Side-chain edits in a nanobody designed against a Serratia DUF1801 domain-containing protein

The target, a DUF1801 domain-containing protein from Serratia, had the sequence: MVQQVRRIAAACGNGVTESVKYGGIMFAHSQFFCGVFAYRHHVTVEFGHGYRLADSHNQLEGSGQYRRHIKLHSPAEVKSKHLADYIQQAYALTTG

The starting binder, a nanobody (VHH), had the sequence: EVQLVESGGGLVQAGGSLRLSCVASGIGSDVGSMAWYRQPPGNERDWVATIIDDNTYYADSVKGRFTVSRDNAKNTLYLQMNSLEPEDTATYYCWDFLNDIWGQGTLVTVSS

Modelled complex:
């Protein structure tokens, strides 16, 4: 699951960098747009500005003011939860 | 299992147009989450464009000139390249980033 998230982030455009922070991998294009964190039974993708994302597929979780996340319990959920769409939206916020 | 075959490359004069195809085959293949990359001679692969479902995204260097489309019935991704410049000379690859599968590439040469 983590490798699928890394590939999606790379496919968003030029200039995506990775860094290991906070026990996971953070993705940046001039600024951080998401992170991926592996746990024993799932992977969590965190969006620092998740409140700005369009939740067209009703997959965003979190009740805080700014942050949202998506939990992945299997590799098939990467596609079924439309993860690529949310990551691309987060990337797009960095290009404005 | 999943295979990608690019075609449509060739020699074209500056200002000309070409349409590249990427045919996906194999169990689990589709063209809903795909990218185009290019590798100029002697250089690294550069991102060109990405399609995620119905949304398309382009590198600044190709915006307004290149268009990605797909035909789901043929399981085929297209890259329409207009107003070609010598700087567009490269081997063009399609990438299924969900399955991590690359095509073998198709060479585009743009002459001045």
């Amino acid at each position: 699951m983590v490798q699928q998230v890394r590939r999606i982030a790379a496919a968003c455009g030029n200039g995506v960098t990775e860094s290991v922070k906070y026990g996971g991998i953070m993705f940046a294009h001039s600024q951080f747009f998401c992170g991926v964190f592996a746990y024993r039974h799932h992977v969590t993708v965190e969006f620092g500005h998740g409140y700005r994302l369009a939740d067209s597929h009703n997959q965003l979780e979190g009740s805080g003011q700014y942050r949202r996340h998506i939990k992945l319990h299997s590799p098939a959920e990467v596609k079924s939860k439309h993860l690529a769409d949310y990551i691309q939206q987060a990337y797009a916020l960095t290009t404005g | 299992e999943v295979q990608l075959v690019e075609s449509g490359g060739g020699l074209v004069q500056a200002g000309g147009s070409l349409r590249l195809s990427c045919v996906a085959s194999g169990i689990g293949s589709d063209v809903g989450s795909m990218a185009w990359y290019r590798q100029p001679p002697g250089n690294e692969r550069d991102w060109v464009a990405t399609i995620i479902d119905d949304n398309t995204y382009y590198a600044d260097s190709v915006k307004g000139r290149f268009t990605v489309s797909r035909d789901n019935a043929k399981n085929t991704l297209y890259l329409q390249m207009n107003s070609l410049e010598p700087e567009d000379t490269a081997t063009y690859y399609c990438w299924d980033f969900l399955n991590d599968i690359w095509g073998q590439g198709t060479l585009v040469t743009v002459s001045s």

The site comprised helical stretches of the target around Arg7, Ile8 and Ala11 and around Lys79, Ala84 and Gln88, with adjoining loops bearing Asn14 and His82. The binder met it with all three complementarity-determining regions (CDRs) and framework residues Tyr37 and Trp47. Numbering ran sequentially along each chain, without an antibody scheme. All structures and binding outcomes were computed, and no measurement supported them. Each mutant was made from the parent, meaning the best design up to that point.

Mutant 1 carried p.Tyr57His in CDR2, where the tyrosine had rested against target Gln88. On a first reading, the edit seemed to hurt predicted binding severely, and it was dropped. The binder could not be placed reliably. The smaller, more polar imidazole may have covered Gln88 less well.

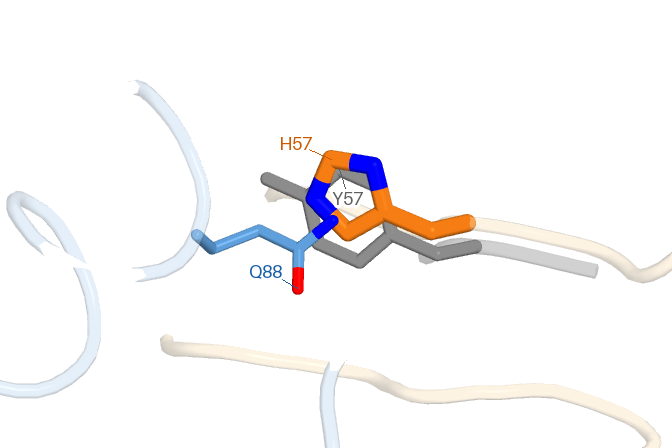
The p.Tyr57His edit beside target Gln88, with the old side chain gray, the new one orange and target residues blue. Dashes in these pictures mark polar contacts in a single prediction; the discussion ignores those that don't recur across predictions.

Mutant 2 combined p.Ile52Val, p.Asp53Asn and p.Tyr57Asp in CDR2 with p.Trp95Glu in CDR3. On the target, Ile52 had contacted Ala84 and Gln88, Asp53 had grazed His82, Tyr57 had met Gln88, and Trp95 had covered Arg7 and Ala11. This form was predicted to grip far less tightly and was discarded. No dependable complex emerged, plausibly because two aromatic packing surfaces had become short acids.

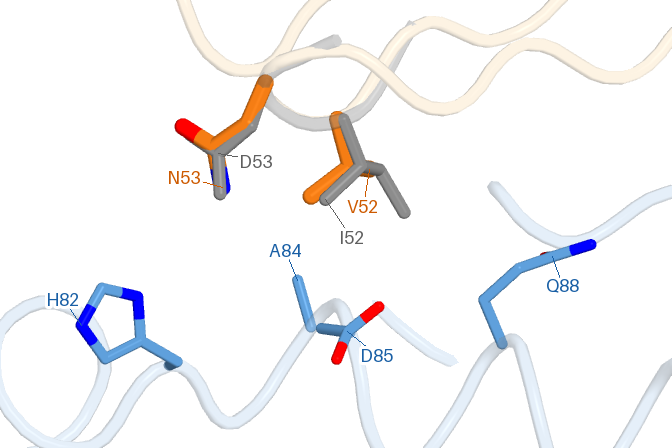
Edits p.Ile52Val and p.Asp53Asn, overlaid on the parent's pose, near target His82, Ala84 and Gln88.

Mutant 3 changed only the isoleucine lying against target Ala84 and Gln88, through p.Ile52Thr. The model suggested that this greatly hindered recognition, so Ile52 stayed. The binding geometry was uncertain. Threonine keeps the branched shape but is smaller and polar, which implied a need for hydrophobic bulk here.

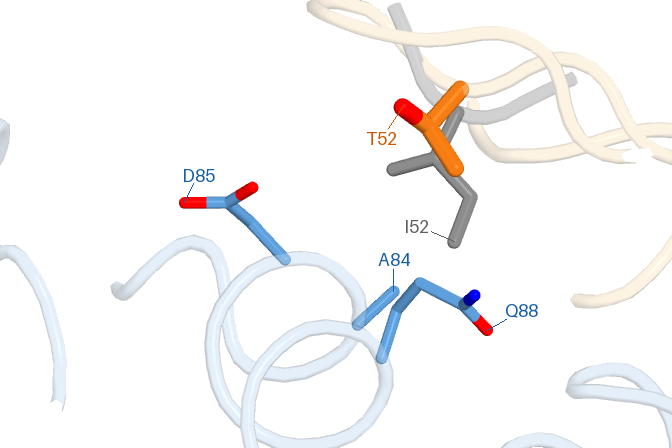
The p.Ile52Thr edit, overlaid on the parent's pose, near target Ala84, Asp85 and Gln88.

Mutant 4 joined p.Ser29Ala in CDR1 to p.Leu98Ile and p.Asp100Asn in CDR3. Ser29 had made no lasting contact, Leu98 had touched target Ile8 and formed a backbone hydrogen bond to Arg7, and Asp100 had leaned on that arginine. Relative to the parent, predicted binding was better, and all three edits were carried forward. Ile98 kept the leucine's contacts and also reached target Lys79. Ala29 and Asn100 behaved like their predecessors, while binder Trp95 lost its packing against target Ala11. Isoleucine's branching may have fitted better, though its contribution was not isolated.

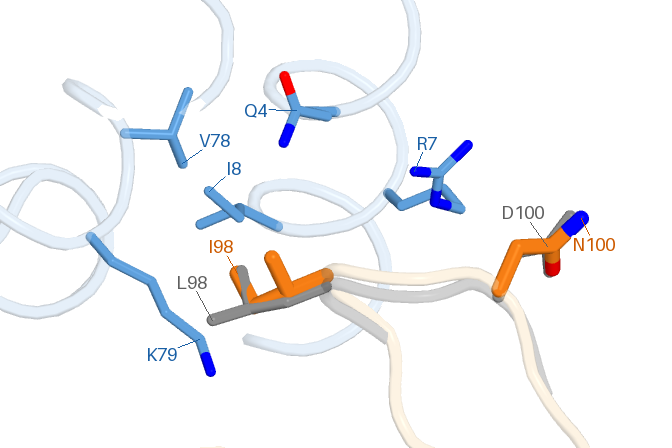
Edits p.Leu98Ile and p.Asp100Asn with target Arg7, Ile8 and Lys79.

Mutant 5 introduced p.Ser33Tyr and p.Met34Ile at CDR1 positions without persistent contacts, plus p.Asn99Glu and p.Asn100Asp in CDR3, where Asn99 had brushed target Arg7 and Asn100 had lain against it. In short, better binding was predicted, and this became the parent. Tyr33 now lay across target Lys79 and Ala84, while contacts at the other edited positions were unchanged. Binder Thr50 gained packing against target Ala11, and Ile52 drew away from target Asp85. An aromatic ring suits lysine's hydrocarbon stem and alanine's methyl, but the added acids near Arg7 could also have helped.

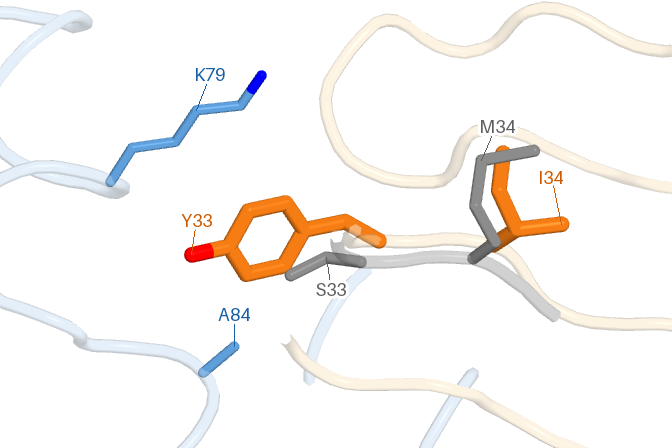
Edits p.Ser33Tyr and p.Met34Ile with target Lys79 and Ala84.

Mutant 6 carried p.Ile52Phe, p.Tyr57Asn, p.Phe97Trp and p.Ile98Trp. Ile52 and Tyr57 had shared target Gln88, while Phe97 and Ile98 in CDR3 had covered target Ile8 and bonded to Arg7 through their backbones. At first pass, the set seemed very harmful to predicted binding and was rejected. No reliable arrangement was found. Three enlarged side chains may have crowded the helices, compounding the loss of the Tyr57 ring.

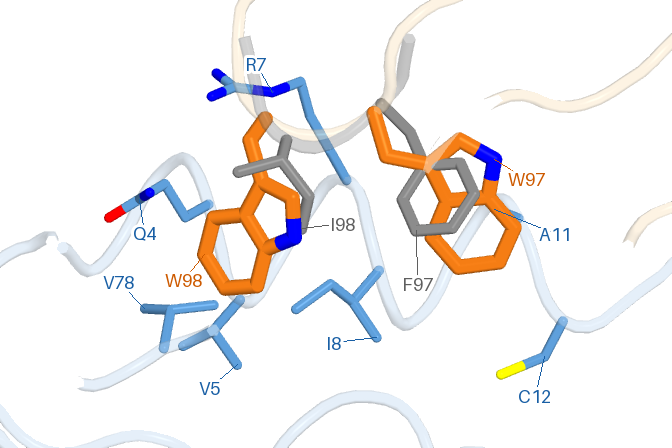
Edits p.Ile98Trp and p.Phe97Trp, overlaid on the parent's pose, near target Arg7, Ile8 and Ala11.

Mutant 7 comprised p.Thr50Ala, p.Ile52Leu and p.Glu99Leu. Thr50 in CDR2 had hydrogen-bonded to the backbone of target Ala11, Ile52 had spanned target Ala84 and Gln88, and Glu99 had skimmed target Arg7. This form had a much looser predicted grip and was set aside. Ala50 lost the hydrogen bond, and Leu52 retained only Ala84. Binder Trp47 gained contacts with target Ala11, Cys12 and Asn14, apparently too little to offset the missing hydroxyl and altered branching.

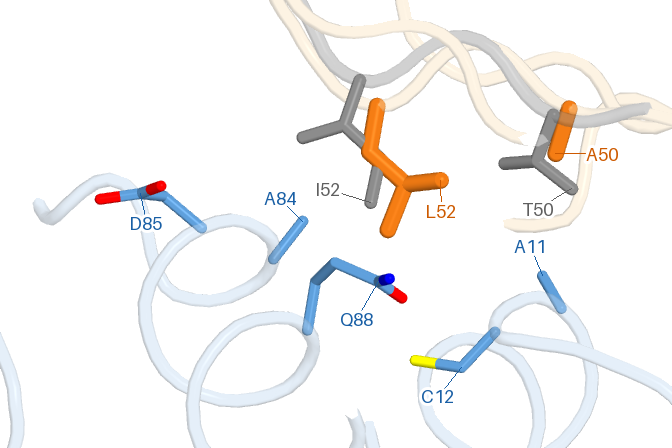
Edits p.Ile52Leu and p.Thr50Ala with target Ala11, Ala84 and Gln88.

Mutant 8 carried p.Asp100Ser alone, replacing an acid that had rested on target Arg7. The model suggested that this hindered recognition, and Asp100 was retained. Ser100 still lay against Arg7, so contacts did not explain the result. Lost attraction to the arginine's positive charge was one possibility.

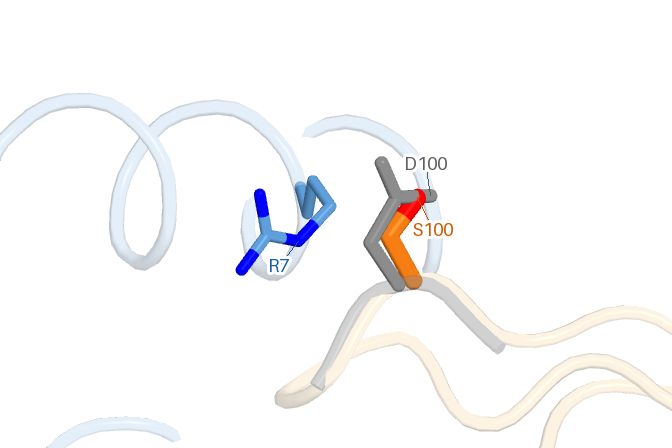
The p.Asp100Ser edit beside target Arg7.

Mutant 9 combined p.Tyr33Trp, p.Ile52Pro, p.Asp53Glu and p.Tyr57Phe. Together, the old residues had covered target Lys79, Ala84 and Gln88 and grazed His82. Compared with the parent, which was kept, it was predicted to bind far worse. Its contacts could not be assigned with confidence. Proline may have distorted the CDR2 backbone, although the other edits could have contributed.

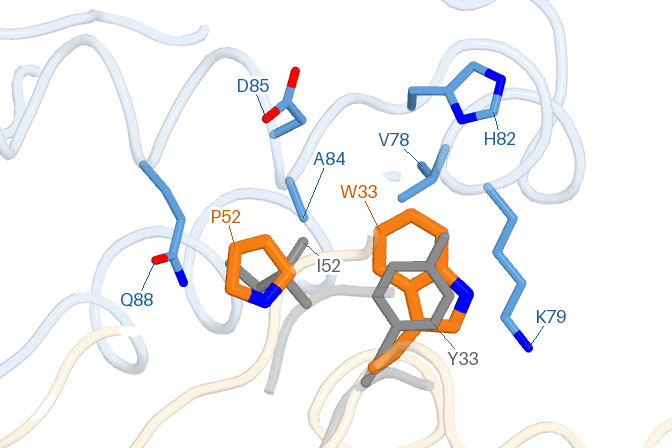
Edits p.Tyr33Trp and p.Ile52Pro with target Lys79, His82, Ala84 and Gln88.

Mutant 10 introduced p.Tyr33Ser, p.Phe97Met and p.Glu99Arg. Tyr33 had covered target Lys79 and Ala84, Phe97 had sat against target Arg7, Ile8 and Ala11, and Glu99 had just reached Arg7. In brief, much weaker binding was expected, and the parent stood. No trustworthy complex resulted. Losing two rings and placing a positive charge near Arg7 were both plausible causes.

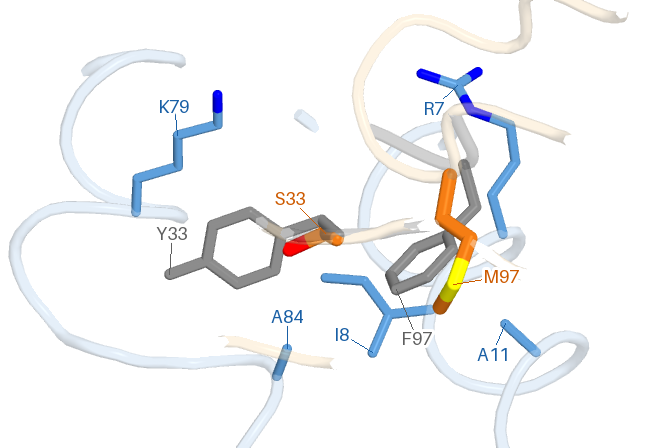
Edits p.Phe97Met and p.Tyr33Ser, overlaid on the parent's pose, near target Ile8, Ala11, Lys79 and Ala84.

Mutant 11 carried only p.Asp53Glu, where the aspartate had made glancing contact with target His82. On inspection, the edit seemed to help predicted binding, and it entered the parent. Glu53 both hydrogen-bonded to His82 and lay against it. The extra methylene probably brought the carboxylate within comfortable reach of the imidazole, a benefit presumably masked by the accompanying edits in mutant 9.

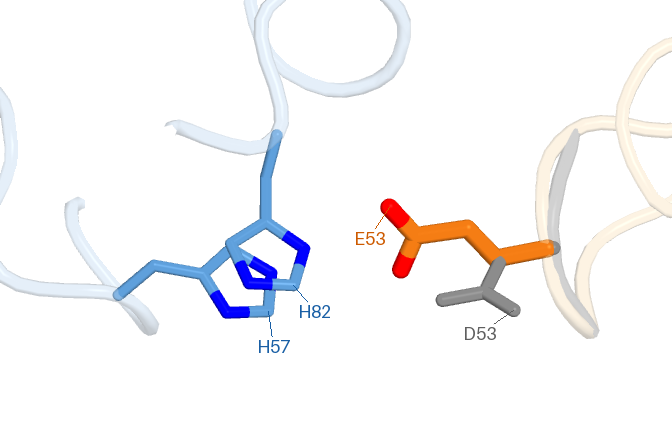
The p.Asp53Glu edit with target His57 and His82.

Mutant 12 comprised p.Tyr33Arg, p.Asn55Leu and p.Phe97Leu. Tyr33 had faced target Lys79 and Ala84, Asn55 in CDR2 had brushed target Asp85, and Phe97 had covered target Arg7, Ile8 and Ala11. This form was computed to hold the target far less tightly and was dropped. Its placement was unresolved. Arg33 may have repelled Lys79, and leucine may have filled the phenyl ring's space poorly.

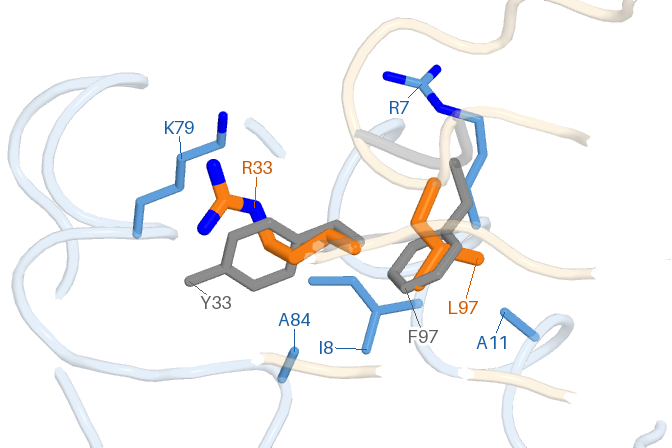
Edits p.Phe97Leu and p.Tyr33Arg, overlaid on the parent's pose, near target Arg7, Ile8 and Lys79.

Mutant 13 combined p.Ile52Gly, p.Phe97Tyr and p.Glu99Arg. In this parent, Ile52 had contacted target Ala84, Asp85 and Gln88, Phe97 had met target Arg7, Ile8 and Ala11, and Glu99 had skimmed Arg7. Modelling suggested greatly impaired recognition, and no edit was kept. Gly52 scarcely reached Gln88. Tyr97 gained a hydrogen bond to Gln88 and kept its backbone bond to Arg7, but no longer packed against that arginine. Arg99 approached target Lys79, and binder Asp54 approached target Asp85. Lost packing and these like-charge pairs probably outweighed the new bond.

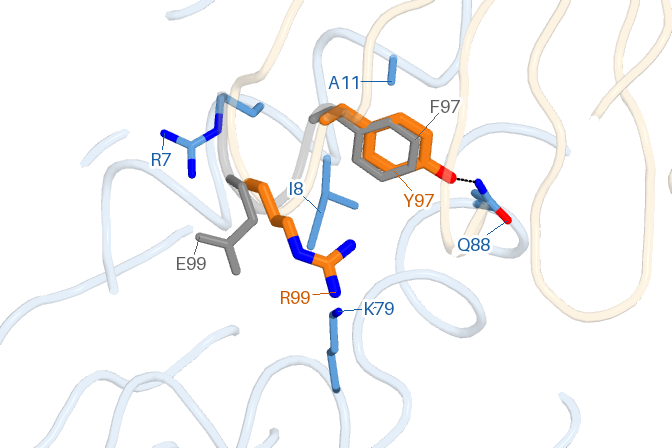
Edits p.Phe97Tyr and p.Glu99Arg with target Arg7, Lys79 and Gln88.

Mutant 14 carried p.Asp30Trp, p.Tyr33Ala, p.Phe97Trp and p.Asp100Gln. Asp30 in CDR1 had formed a salt bridge with target Lys79, which Tyr33 also touched, while Phe97 and Asp100 had both met target Arg7. Against the parent, predicted binding was far worse, and the mutant was discarded. No credible binding mode emerged. Removing acids beside both basic residues may have mattered, as may the changes to the rings.

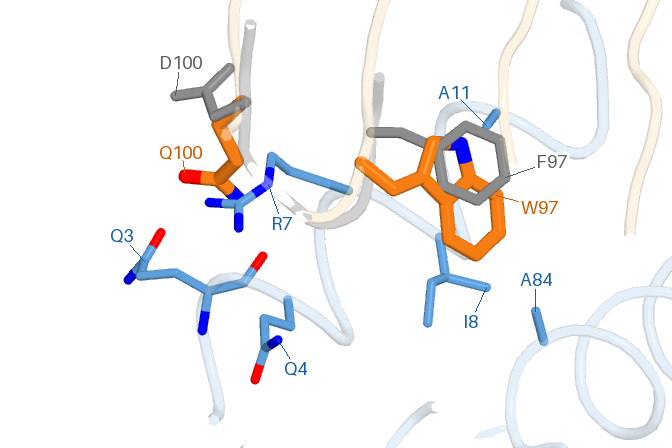
Edits p.Phe97Trp and p.Asp100Gln, overlaid on the parent's pose, near target Gln4, Arg7, Ile8 and Ala11.

Mutant 15 introduced p.Tyr33Asn, p.Glu53Asp and p.Ile98Leu. Tyr33 had covered target Lys79 and Ala84, Glu53 had engaged target His82, and Ile98 had contacted target Arg7, Ile8 and Lys79. In sum, weaker binding was predicted, so the parent remained. Asn33 only grazed Ala84, and Asp53 kept the hydrogen bond to His82 without the packing. Leu98 reproduced the isoleucine's contacts, making the two shortened side chains the likelier causes.

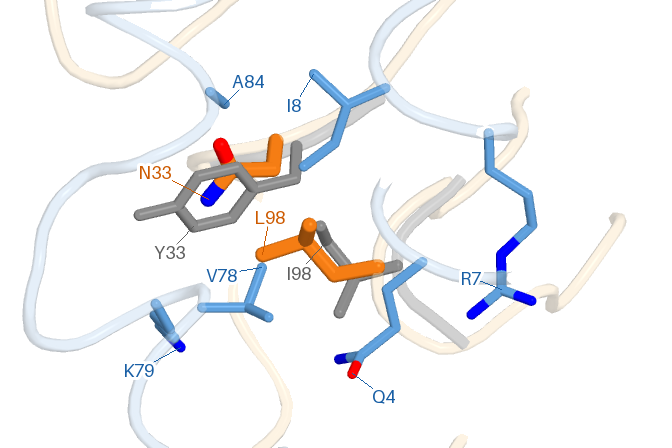
Edits p.Ile98Leu and p.Tyr33Asn with target Ile8, Lys79 and Ala84.

Mutant 16 comprised p.Tyr33Lys, p.Thr50Lys, p.Phe97Thr and p.Glu99Asp. Tyr33 had lain on target Lys79, Thr50 and Phe97 had shared target Ala11, and Glu99 had brushed target Arg7. A first look indicated severe harm to predicted binding, and the edits were rejected. The complex could not be modelled reliably. Two lysines probably suited this already basic site poorly, especially with two rings gone.

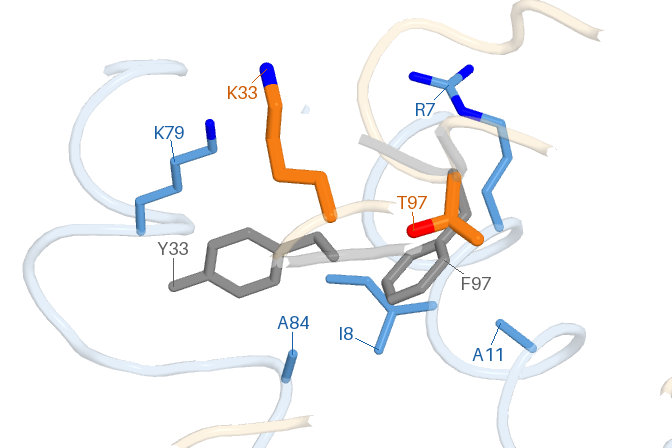
Edits p.Phe97Thr and p.Tyr33Lys, overlaid on the parent's pose, near target Arg7, Ala11 and Lys79.

Mutant 17 combined p.Glu53His, p.Ile98Glu and p.Glu99Trp. Glu53 had bonded to target His82, Ile98 had rested on target Ile8 and Lys79, and Glu99 had lightly touched target Arg7. This form was predicted to grip much less tightly and was not adopted. Its orientation remained uncertain. A carboxylate against hydrophobic Ile8 may have been costly, as may the loss of the acid facing His82.

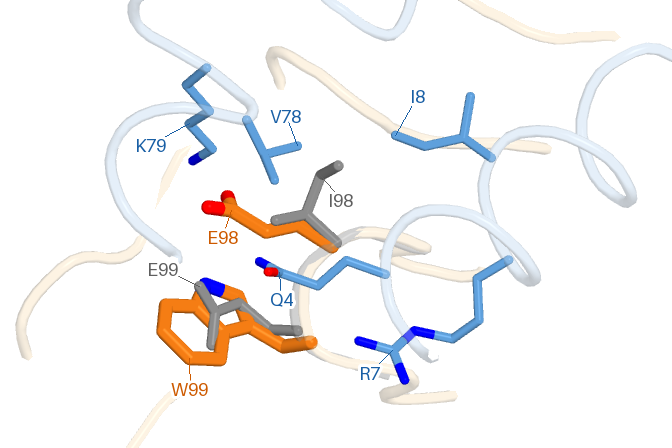
Edits p.Ile98Glu and p.Glu99Trp, overlaid on the parent's pose, near target Arg7, Ile8 and Lys79.

The best design overall was mutant 11, which had a confidently modelled interface and was predicted to bind far better than the start. It retained p.Ser29Ala, p.Ser33Tyr, p.Met34Ile, p.Asp53Glu, p.Leu98Ile and p.Asn99Glu, with position 100 restored to aspartate.

Its sequence was: EVQLVESGGGLVQAGGSLRLSCVASGIGADVGYIAWYRQPPGNERDWVATIIEDNTYYADSVKGRFTVSRDNAKNTLYLQMNSLEPEDTATYYCWDFIEDIWGQGTLVTVSS

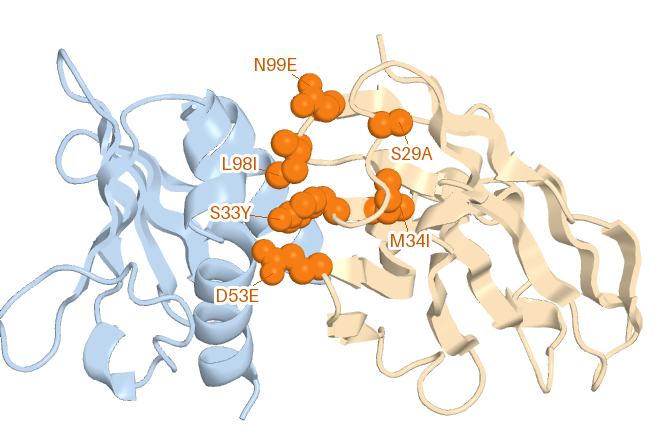
The whole final complex, with the target pale blue, the binder pale orange and side chains differing from the start as orange spheres.

Overall, the predictions favored closely fitted hydrophobic and aromatic side chains bordered by acids. Binder Trp95, Phe97 and Ile98 covered the target's Arg7, Ile8 and Ala11 surface, while Tyr33, Ile52 and Tyr57 covered its Lys79, Ala84 and Gln88. The hydroxyl-bearing Tyr37 and Thr50 bonded to the target backbone, and Trp47 lay along the target's Cys12 to Asn14. The favored design placed Asp30 at target Lys79, Asp100 at target Arg7 and the longer Glu53 at target His82. Single edits supported the choices of Ile52, Glu53, Tyr57 and Asp100, whereas the rest depended on contacts or combined edits. The predictions disfavored smaller, more polar residues at binder positions 52 and 57 and, less directly, replacing Phe97 or Tyr33, removing the Thr50 hydroxyl, or bringing positive charge near target Arg7 and Lys79.